Side-chain substitutions in a minibinder for a bacterial nucleotidyltransferase domain

The target is a bacterial polymerase beta nucleotidyltransferase domain-containing protein.

Target sequence: MINKIAEYFAAKQEVVAVYLFGSRARGQEKKLSDVDLGILLERNVLSAQNDLRTTYLVELARILRKDLHIVIMNGAGEGILAQVFKHGKCIFQRDPRTLARFKTASYSMIADFGYLRAMMEEAMVSRILGGAE

Starting binder sequence: SLEIRILAAVSYMELLADIKKHLDKEDFLYILNNAMKRHPPYKPQLQLFAKGVEEDDFDEEEFLKKVVEIVKEQ

Computed backbone of the complex, before any changes:
């Protein structure tokens, strides 16, 4: 299965990298679980990302005969990107430098959310204690 | 409120330690350096972290104990 996915995307010049994520990437619930794929695209095709996502979904579903979930990583939020990079597996990459830069930028965003959480927790407690008088 | 400040600081530093596991040294130091500029309340803890990473002398358990001590001194 992984080899078929990698070979499929090797023909797609606009695809920088492909990650397998979700339960299949963790080696847990593997039976008939959906296949979760994260796709990193070249910047120059982002205006067509919805059409590309649909094309990949249709073509891969015919090859794999499995339910697929495809996420375009370029616009994904920090929660999804954390799942992809922390627990996912890179199963195809064309441009390691572009992937590395995107990965670092993603973790920078994840780290900024961690700071915001810490500051909000401190501010919320201060307000509660001050108001509890 | 000291307990809440400790929890917040430790949680933030634990997140950064987890991120470190997924990046090479230079990319992780880039994140720490940006955090020091953008997040002044945690600058002492981030400086300590960056020093340990730069010297290849980072131990998460020892670091977190020092984070707690820094918060107590603030």

All structures and binding outcomes here are computational predictions, and none has been measured.

Step 1. The starting design is the current lead. Its loop residue L23 rests against target K103 and Y107. What is the predicted net effect of L23E on binding?

Result: A large predicted loss. The variant cannot be placed reliably on the target. Glutamate probably suits the aromatic ring and the lysine's hydrocarbon stem poorly, despite the positive charge nearby.

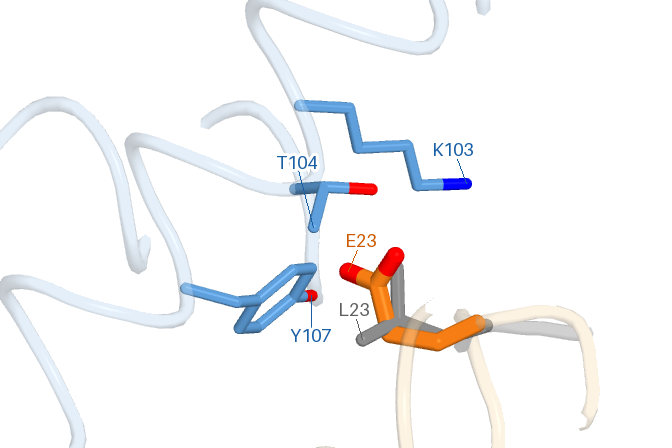
L23E overlaid on the earlier pose near target K103, T104 and Y107, with the old side chain gray, the new one orange and target residues blue. Only one of the repeated predictions is pictured each time, with dashes for its possible hydrogen bonds; the text counts only contacts that most of the models share.

Step 2. Binder D27, in helix 2, hydrogen-bonds to target T104, while loop residue Y42 lies against target Y115. Would D27F/Y42M be expected to raise or lower binding?

Result: Lower it, most likely by a lot, with no dependable binding geometry. Losing either the hydrogen bond or the aromatic pairing could be responsible.

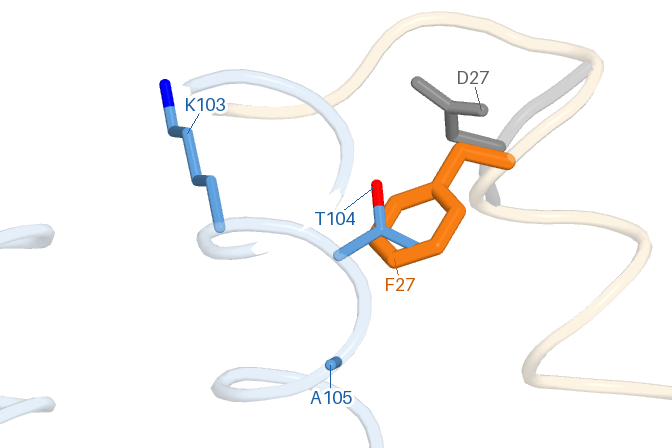
D27F overlaid on the earlier pose near target K103, T104 and A105.

Step 3. Binder L15, in helix 1, grazes target K86, I110, A111 and G114. What is the call on L15I: keep, cut or indifferent?

Result: Indifferent; predicted binding is flat, and the current lead stays. I15 settles against target G114, and binder S1 picks up target E133. The site seems to accept either hydrophobic shape.

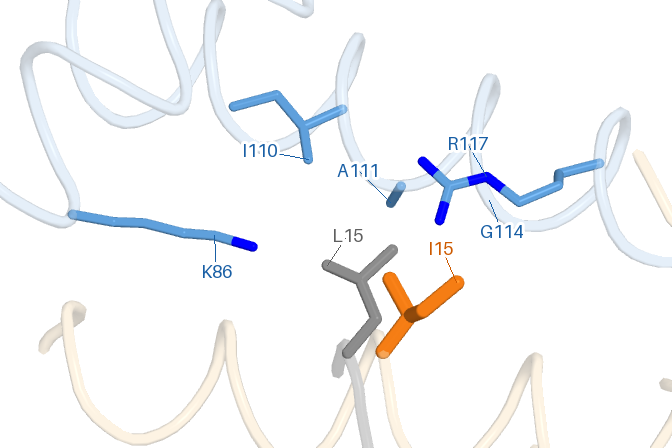
L15I with target K86, I110, A111, G114 and R117.

Step 4. Binder L16, in helix 1, brushes target A111, and Y30, in helix 2, brushes target T104. After L16R/Y30F, is the binder predicted to attach better?

Result: No, it is predicted to attach far less well, and its placement becomes uncertain. A long, charged arginine beside a small nonpolar residue is a plausible cause, though the substitutions are not separated.

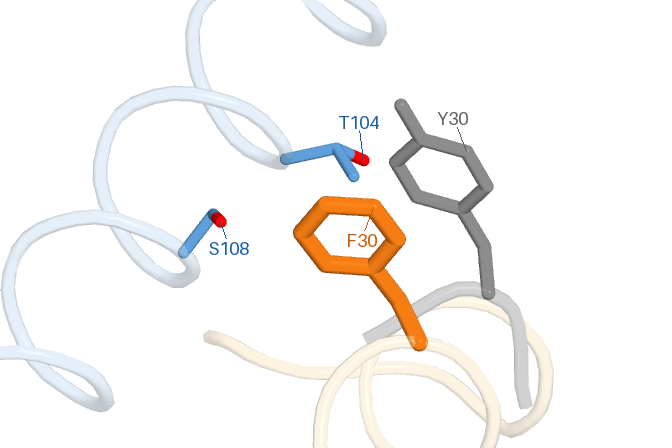
Y30F overlaid on the earlier pose near target T104 and S108.

Step 5. Binder Y30 has only that light touch on target T104. What net effect does Y30Q have?

Result: No net effect is predicted, and the substitution is not adopted. Q30 makes no lasting target contact. The ring appears dispensable, which adds to the suspicion on L16R in step 4.

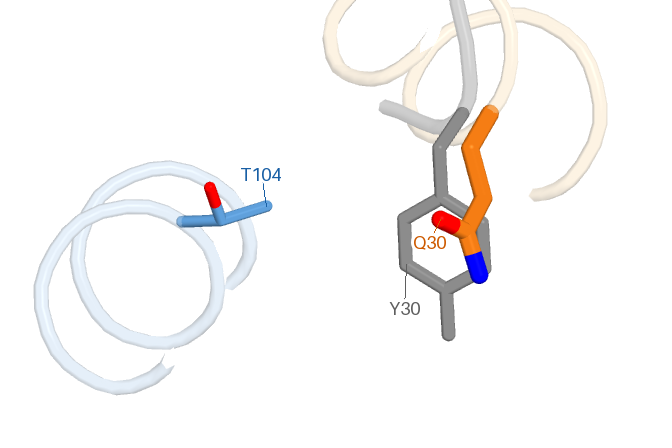
Y30Q with target T104.

Step 6. Binder L23 meets target K103 and Y107, and D27 bonds to target T104. Relative to the current lead, would L23Y/D27Q be expected to raise or lower binding?

Result: Lower it sharply, by prediction, leaving no trustworthy pose. Both side chains grow and one loses its charge, so crowding or weaker polar contact could be at work.

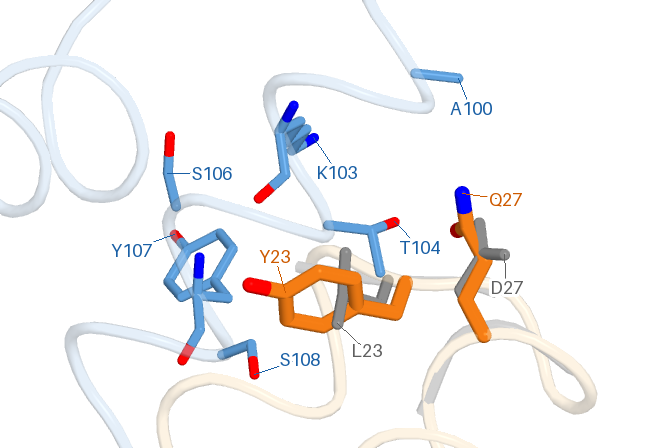
L23Y/D27Q overlaid on the earlier pose near target K103, T104, Y107 and S108.

Step 7. L23M puts methionine in place of the binder leucine lying on target K103 and Y107. Keep, cut or indifferent?

Result: Cut; predicted binding worsens, and the pose is unresolved. Since methionine is also nonpolar, this site probably depends on leucine's branched shape as well as its hydrophobicity.

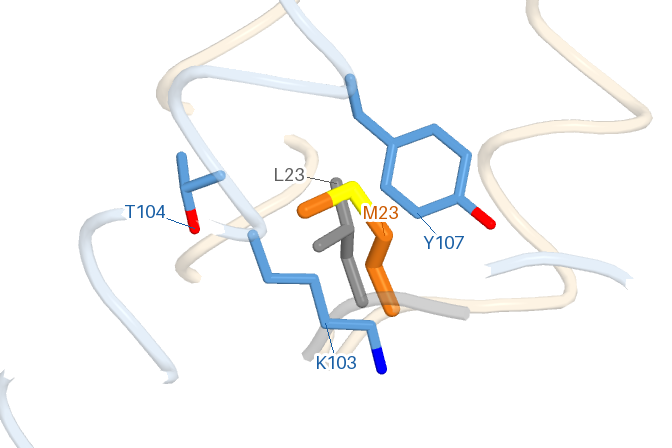
L23M with target K103, T104 and Y107.

Step 8. Binder Y12, in helix 1, covers target G114 and Y115. Is the binder expected to hold on better after Y12R?

Result: No, its predicted hold is much weaker, and no reliable arrangement emerges. Glycine leaves an open patch on the target helix that a flat ring probably fills better than a flexible, charged chain.

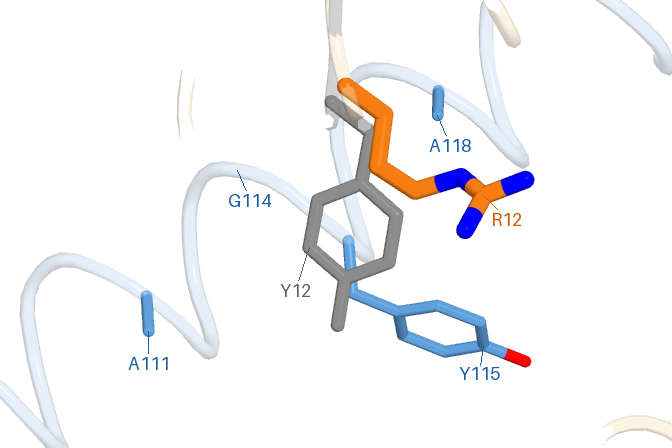
Y12R overlaid on the earlier pose near target A111, G114, Y115 and A118.

Step 9. Binder P41, in a loop, only skims target Y115. What is the net effect of P41D?

Result: A net gain in predicted binding, and this variant becomes the current lead. D41 sits against target Y115 and hydrogen-bonds to it, which proline's side chain cannot do and which likely explains the gain. Elsewhere, binder Y30 closes in on target T104, while Y12 loses target G114.

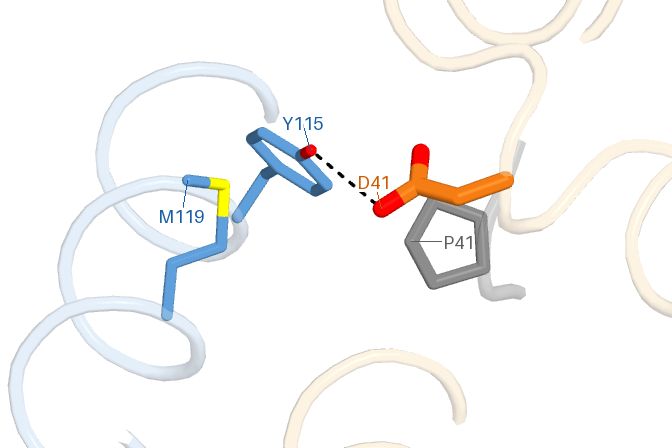
P41D with target Y115 and M119.

Step 10. Binder D27 touches target T104 and hydrogen-bonds to it. Would D27N be expected to raise or lower binding?

Result: Lower it, most likely. N27 still touches target T104, but the hydrogen bond is gone. The two side chains are similar in size, so the charged carboxylate may simply be the better acceptor.

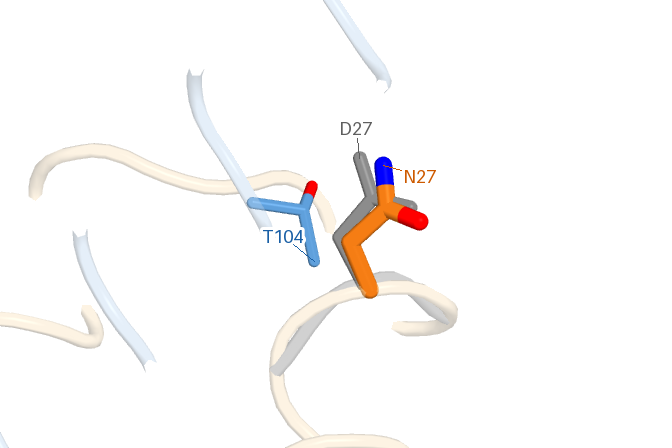
D27N with target T104.

Step 11. Binder Y12 rests on target Y115, and D18, also in helix 1, forms a salt bridge with target K86. What is the call on Y12R/D18R?

Result: Cut; predicted binding falls steeply, with no credible pose. Y12R did as much alone in step 8, so the cost of D18R is unknown, although arginine should repel the lysine.

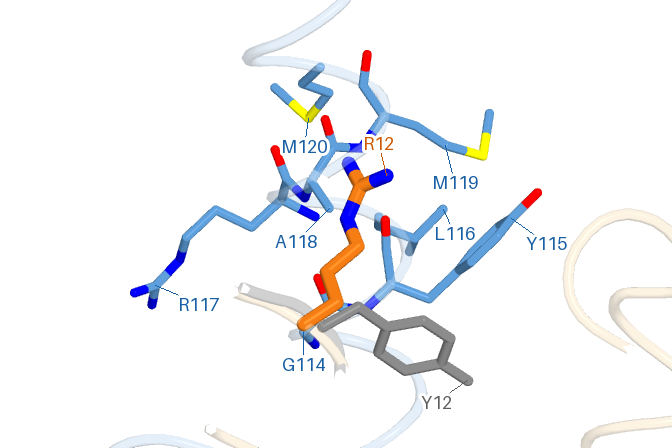
Y12R overlaid on the earlier pose near target G114, Y115, A118 and M119.

Step 12. Binder A35, in helix 2, has no consistent contact with the target. Is A35Q predicted to make the binder attach better?

Result: Yes, it is predicted to attach better, and the current lead now carries A35Q/P41D. Q35 lies against target A111 and hydrogen-bonds to target D112, while binder L16 also settles onto A111. Glutamine seems to span a gap that alanine leaves empty.

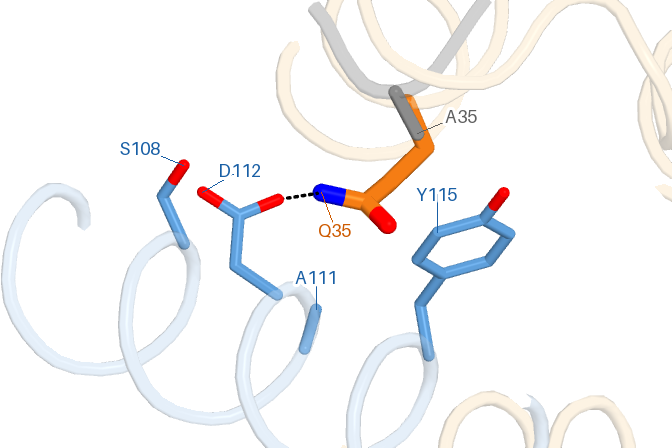
A35Q with target S108, A111, D112 and Y115.

Step 13. Binder Q35 now reaches target A111 and D112. What is the net effect of Q35N?

Result: A large predicted loss. N35 only grazes those residues, and binder L15 loses target I110. Binder D27 regains contact and a hydrogen bond with target T104, without making up the difference. Asparagine offers the same amide on a chain one carbon shorter, so reach is probably what matters.

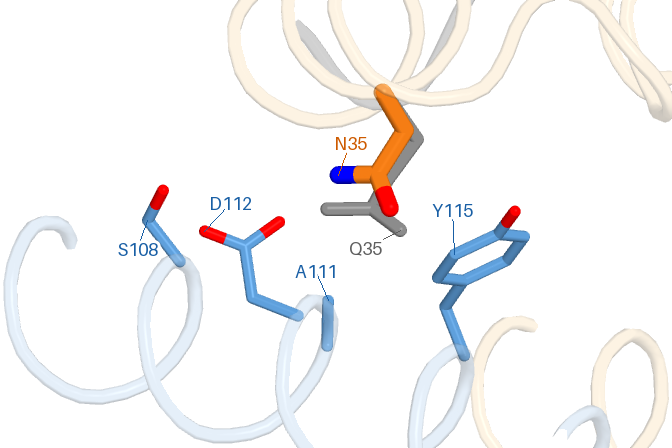
Q35N with target S108, A111, D112 and Y115.

Step 14. Binder L15 contacts target I110 and G114. Loop residue H39 hydrogen-bonds to target D112 and leans on target Y115. Would L15V/H39T be expected to raise or lower binding?

Result: Lower it substantially, most likely. V15 retains only target G114, though binder I19 picks up I110. T39 stays on target Y115 but lacks the bond to D112, and binder D41 loses its hold on Y115. The weakened polar network may explain the loss, but neither substitution is isolated.

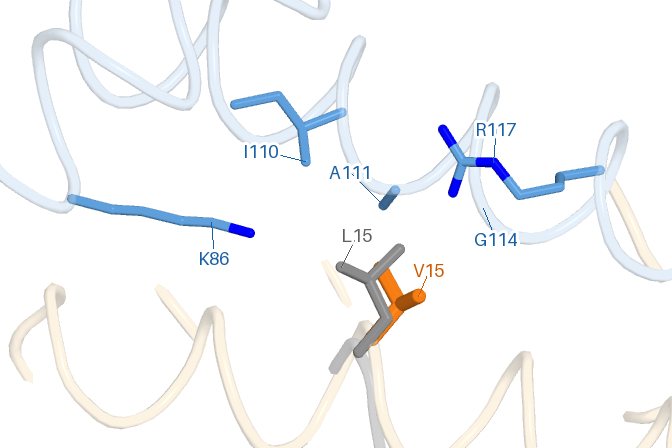
L15V with target K86, I110, A111, G114 and R117.

Step 15. Binder I19, in helix 1, sits against target Y107 and A111. Is I19V a keep, a cut or indifferent?

Result: Cut; predicted binding worsens. V19 keeps target Y107 but loses A111, suggesting that isoleucine's extra carbon is needed to bridge them.

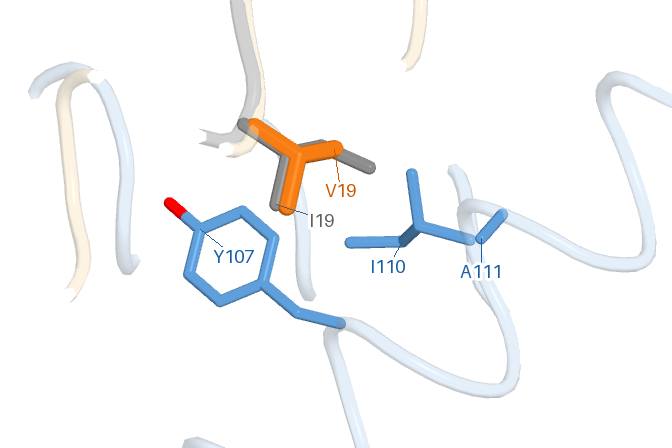
I19V with target Y107, I110 and A111.

Step 16. Binder I4, early in helix 1, contacts target E122 and V125, while L15 contacts target I110 and G114. Is the binder expected to attach better after I4G/L15V?

Result: Yes, by prediction, and both substitutions join the current lead. G4 scarcely meets its former partners, V15 keeps target G114, and binder I31 loses target S108. However, binder S1 gains a backbone hydrogen bond to target S126, E3 reaches target L129, and S11 hydrogen-bonds to target E121. Smaller side chains may let helix 1 sit closer, though neither earns the credit alone. Valine is evidently tolerable here, which points toward H39T as the problem in step 14.

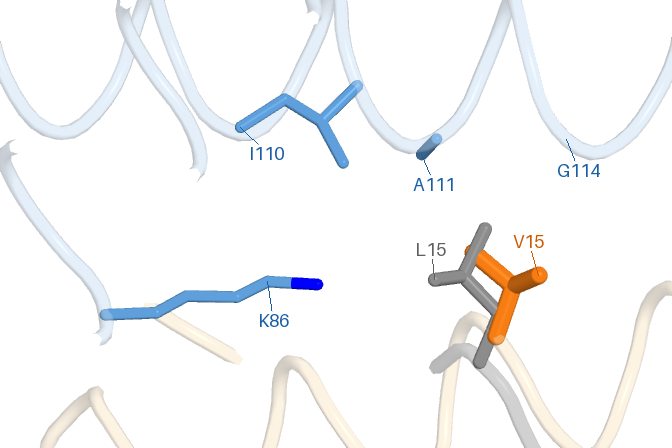
L15V with target K86, I110, A111 and G114.

Step 17. Binder Y30 rests on target T104, and Y42 on target Y115 and M119. What net effect does Y30I/Y42F have?

Result: Essentially none is predicted, so the current lead stands. I30 touches target T104 only lightly, while F42 retains both partners. The ring at position 42 apparently matters more than its hydroxyl.

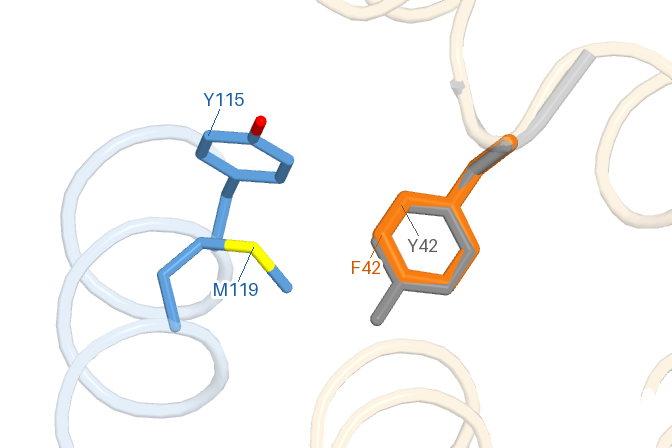
Y42F with target Y115 and M119.

Step 18. Binder E3, in helix 1, lies against target L129. Would E3I be expected to raise or lower binding?

Result: Neither; predicted binding stays about the same, and E3 remains. I3 gives up target L129 and just brushes target V125, so the added hydrophobicity seems to find little to bury.

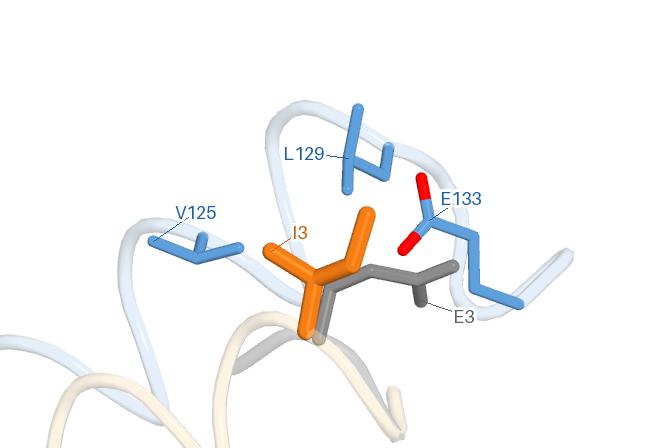
E3I with target V125, L129 and E133.

Step 19. Binder I31, in helix 2, nestles against target Y107. What is the call on I31W?

Result: Cut; predicted binding worsens greatly, and the binder has no well-defined position. Tryptophan is probably too bulky for this space.

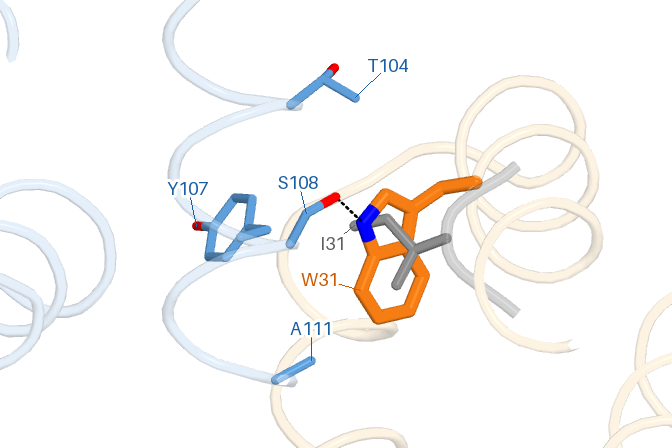
I31W overlaid on the earlier pose near target T104, Y107, S108 and A111.

The best design overall comes from step 16 and carries I4G/L15V/A35Q/P41D. It is predicted to bind far better than the starting design, with a confidently modelled interface.

Final binder sequence: SLEGRILAAVSYMEVLADIKKHLDKEDFLYILNNQMKRHPDYKPQLQLFAKGVEEDDFDEEEFLKKVVEIVKEQ

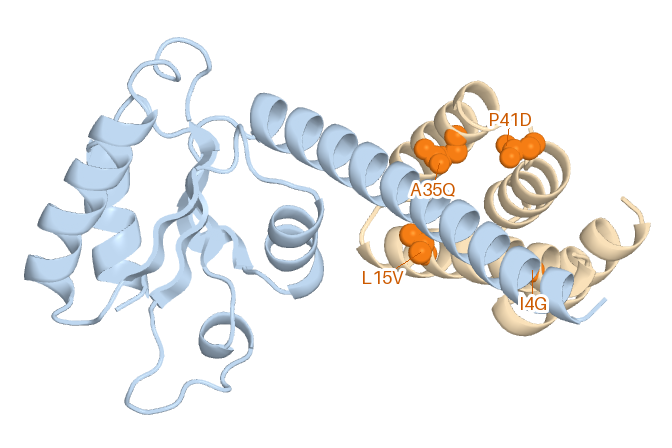
The final complex, with the target pale blue, the binder pale orange and side chains that differ from the start as orange spheres.

The predictions favor closely fitted hydrophobic residues along the target's helical face. Binder I19, L23 and I31 gather around target Y107, with L16 beside target A111, and Y12 and an aromatic residue at 42 meet target Y115. They also favor polar groups with enough reach: binder Q35, R38 and H39 at target D112, and D41 at target Y115. Binder D18 keeps its salt bridge to target K86. Aspartate is preferred at binder position 27, although its bond to target T104 is not steady in the final model.

Small residues at binder positions 4 and 15 are favored as a pair, while positions 3 and 30 look permissive. The changes to avoid, on these predictions, are arginine at 12, replacing leucine at 23, shortening 19 or 35, and tryptophan at 31. Arginine at 16 and threonine at 39 are also suspect, though each is seen only in combination.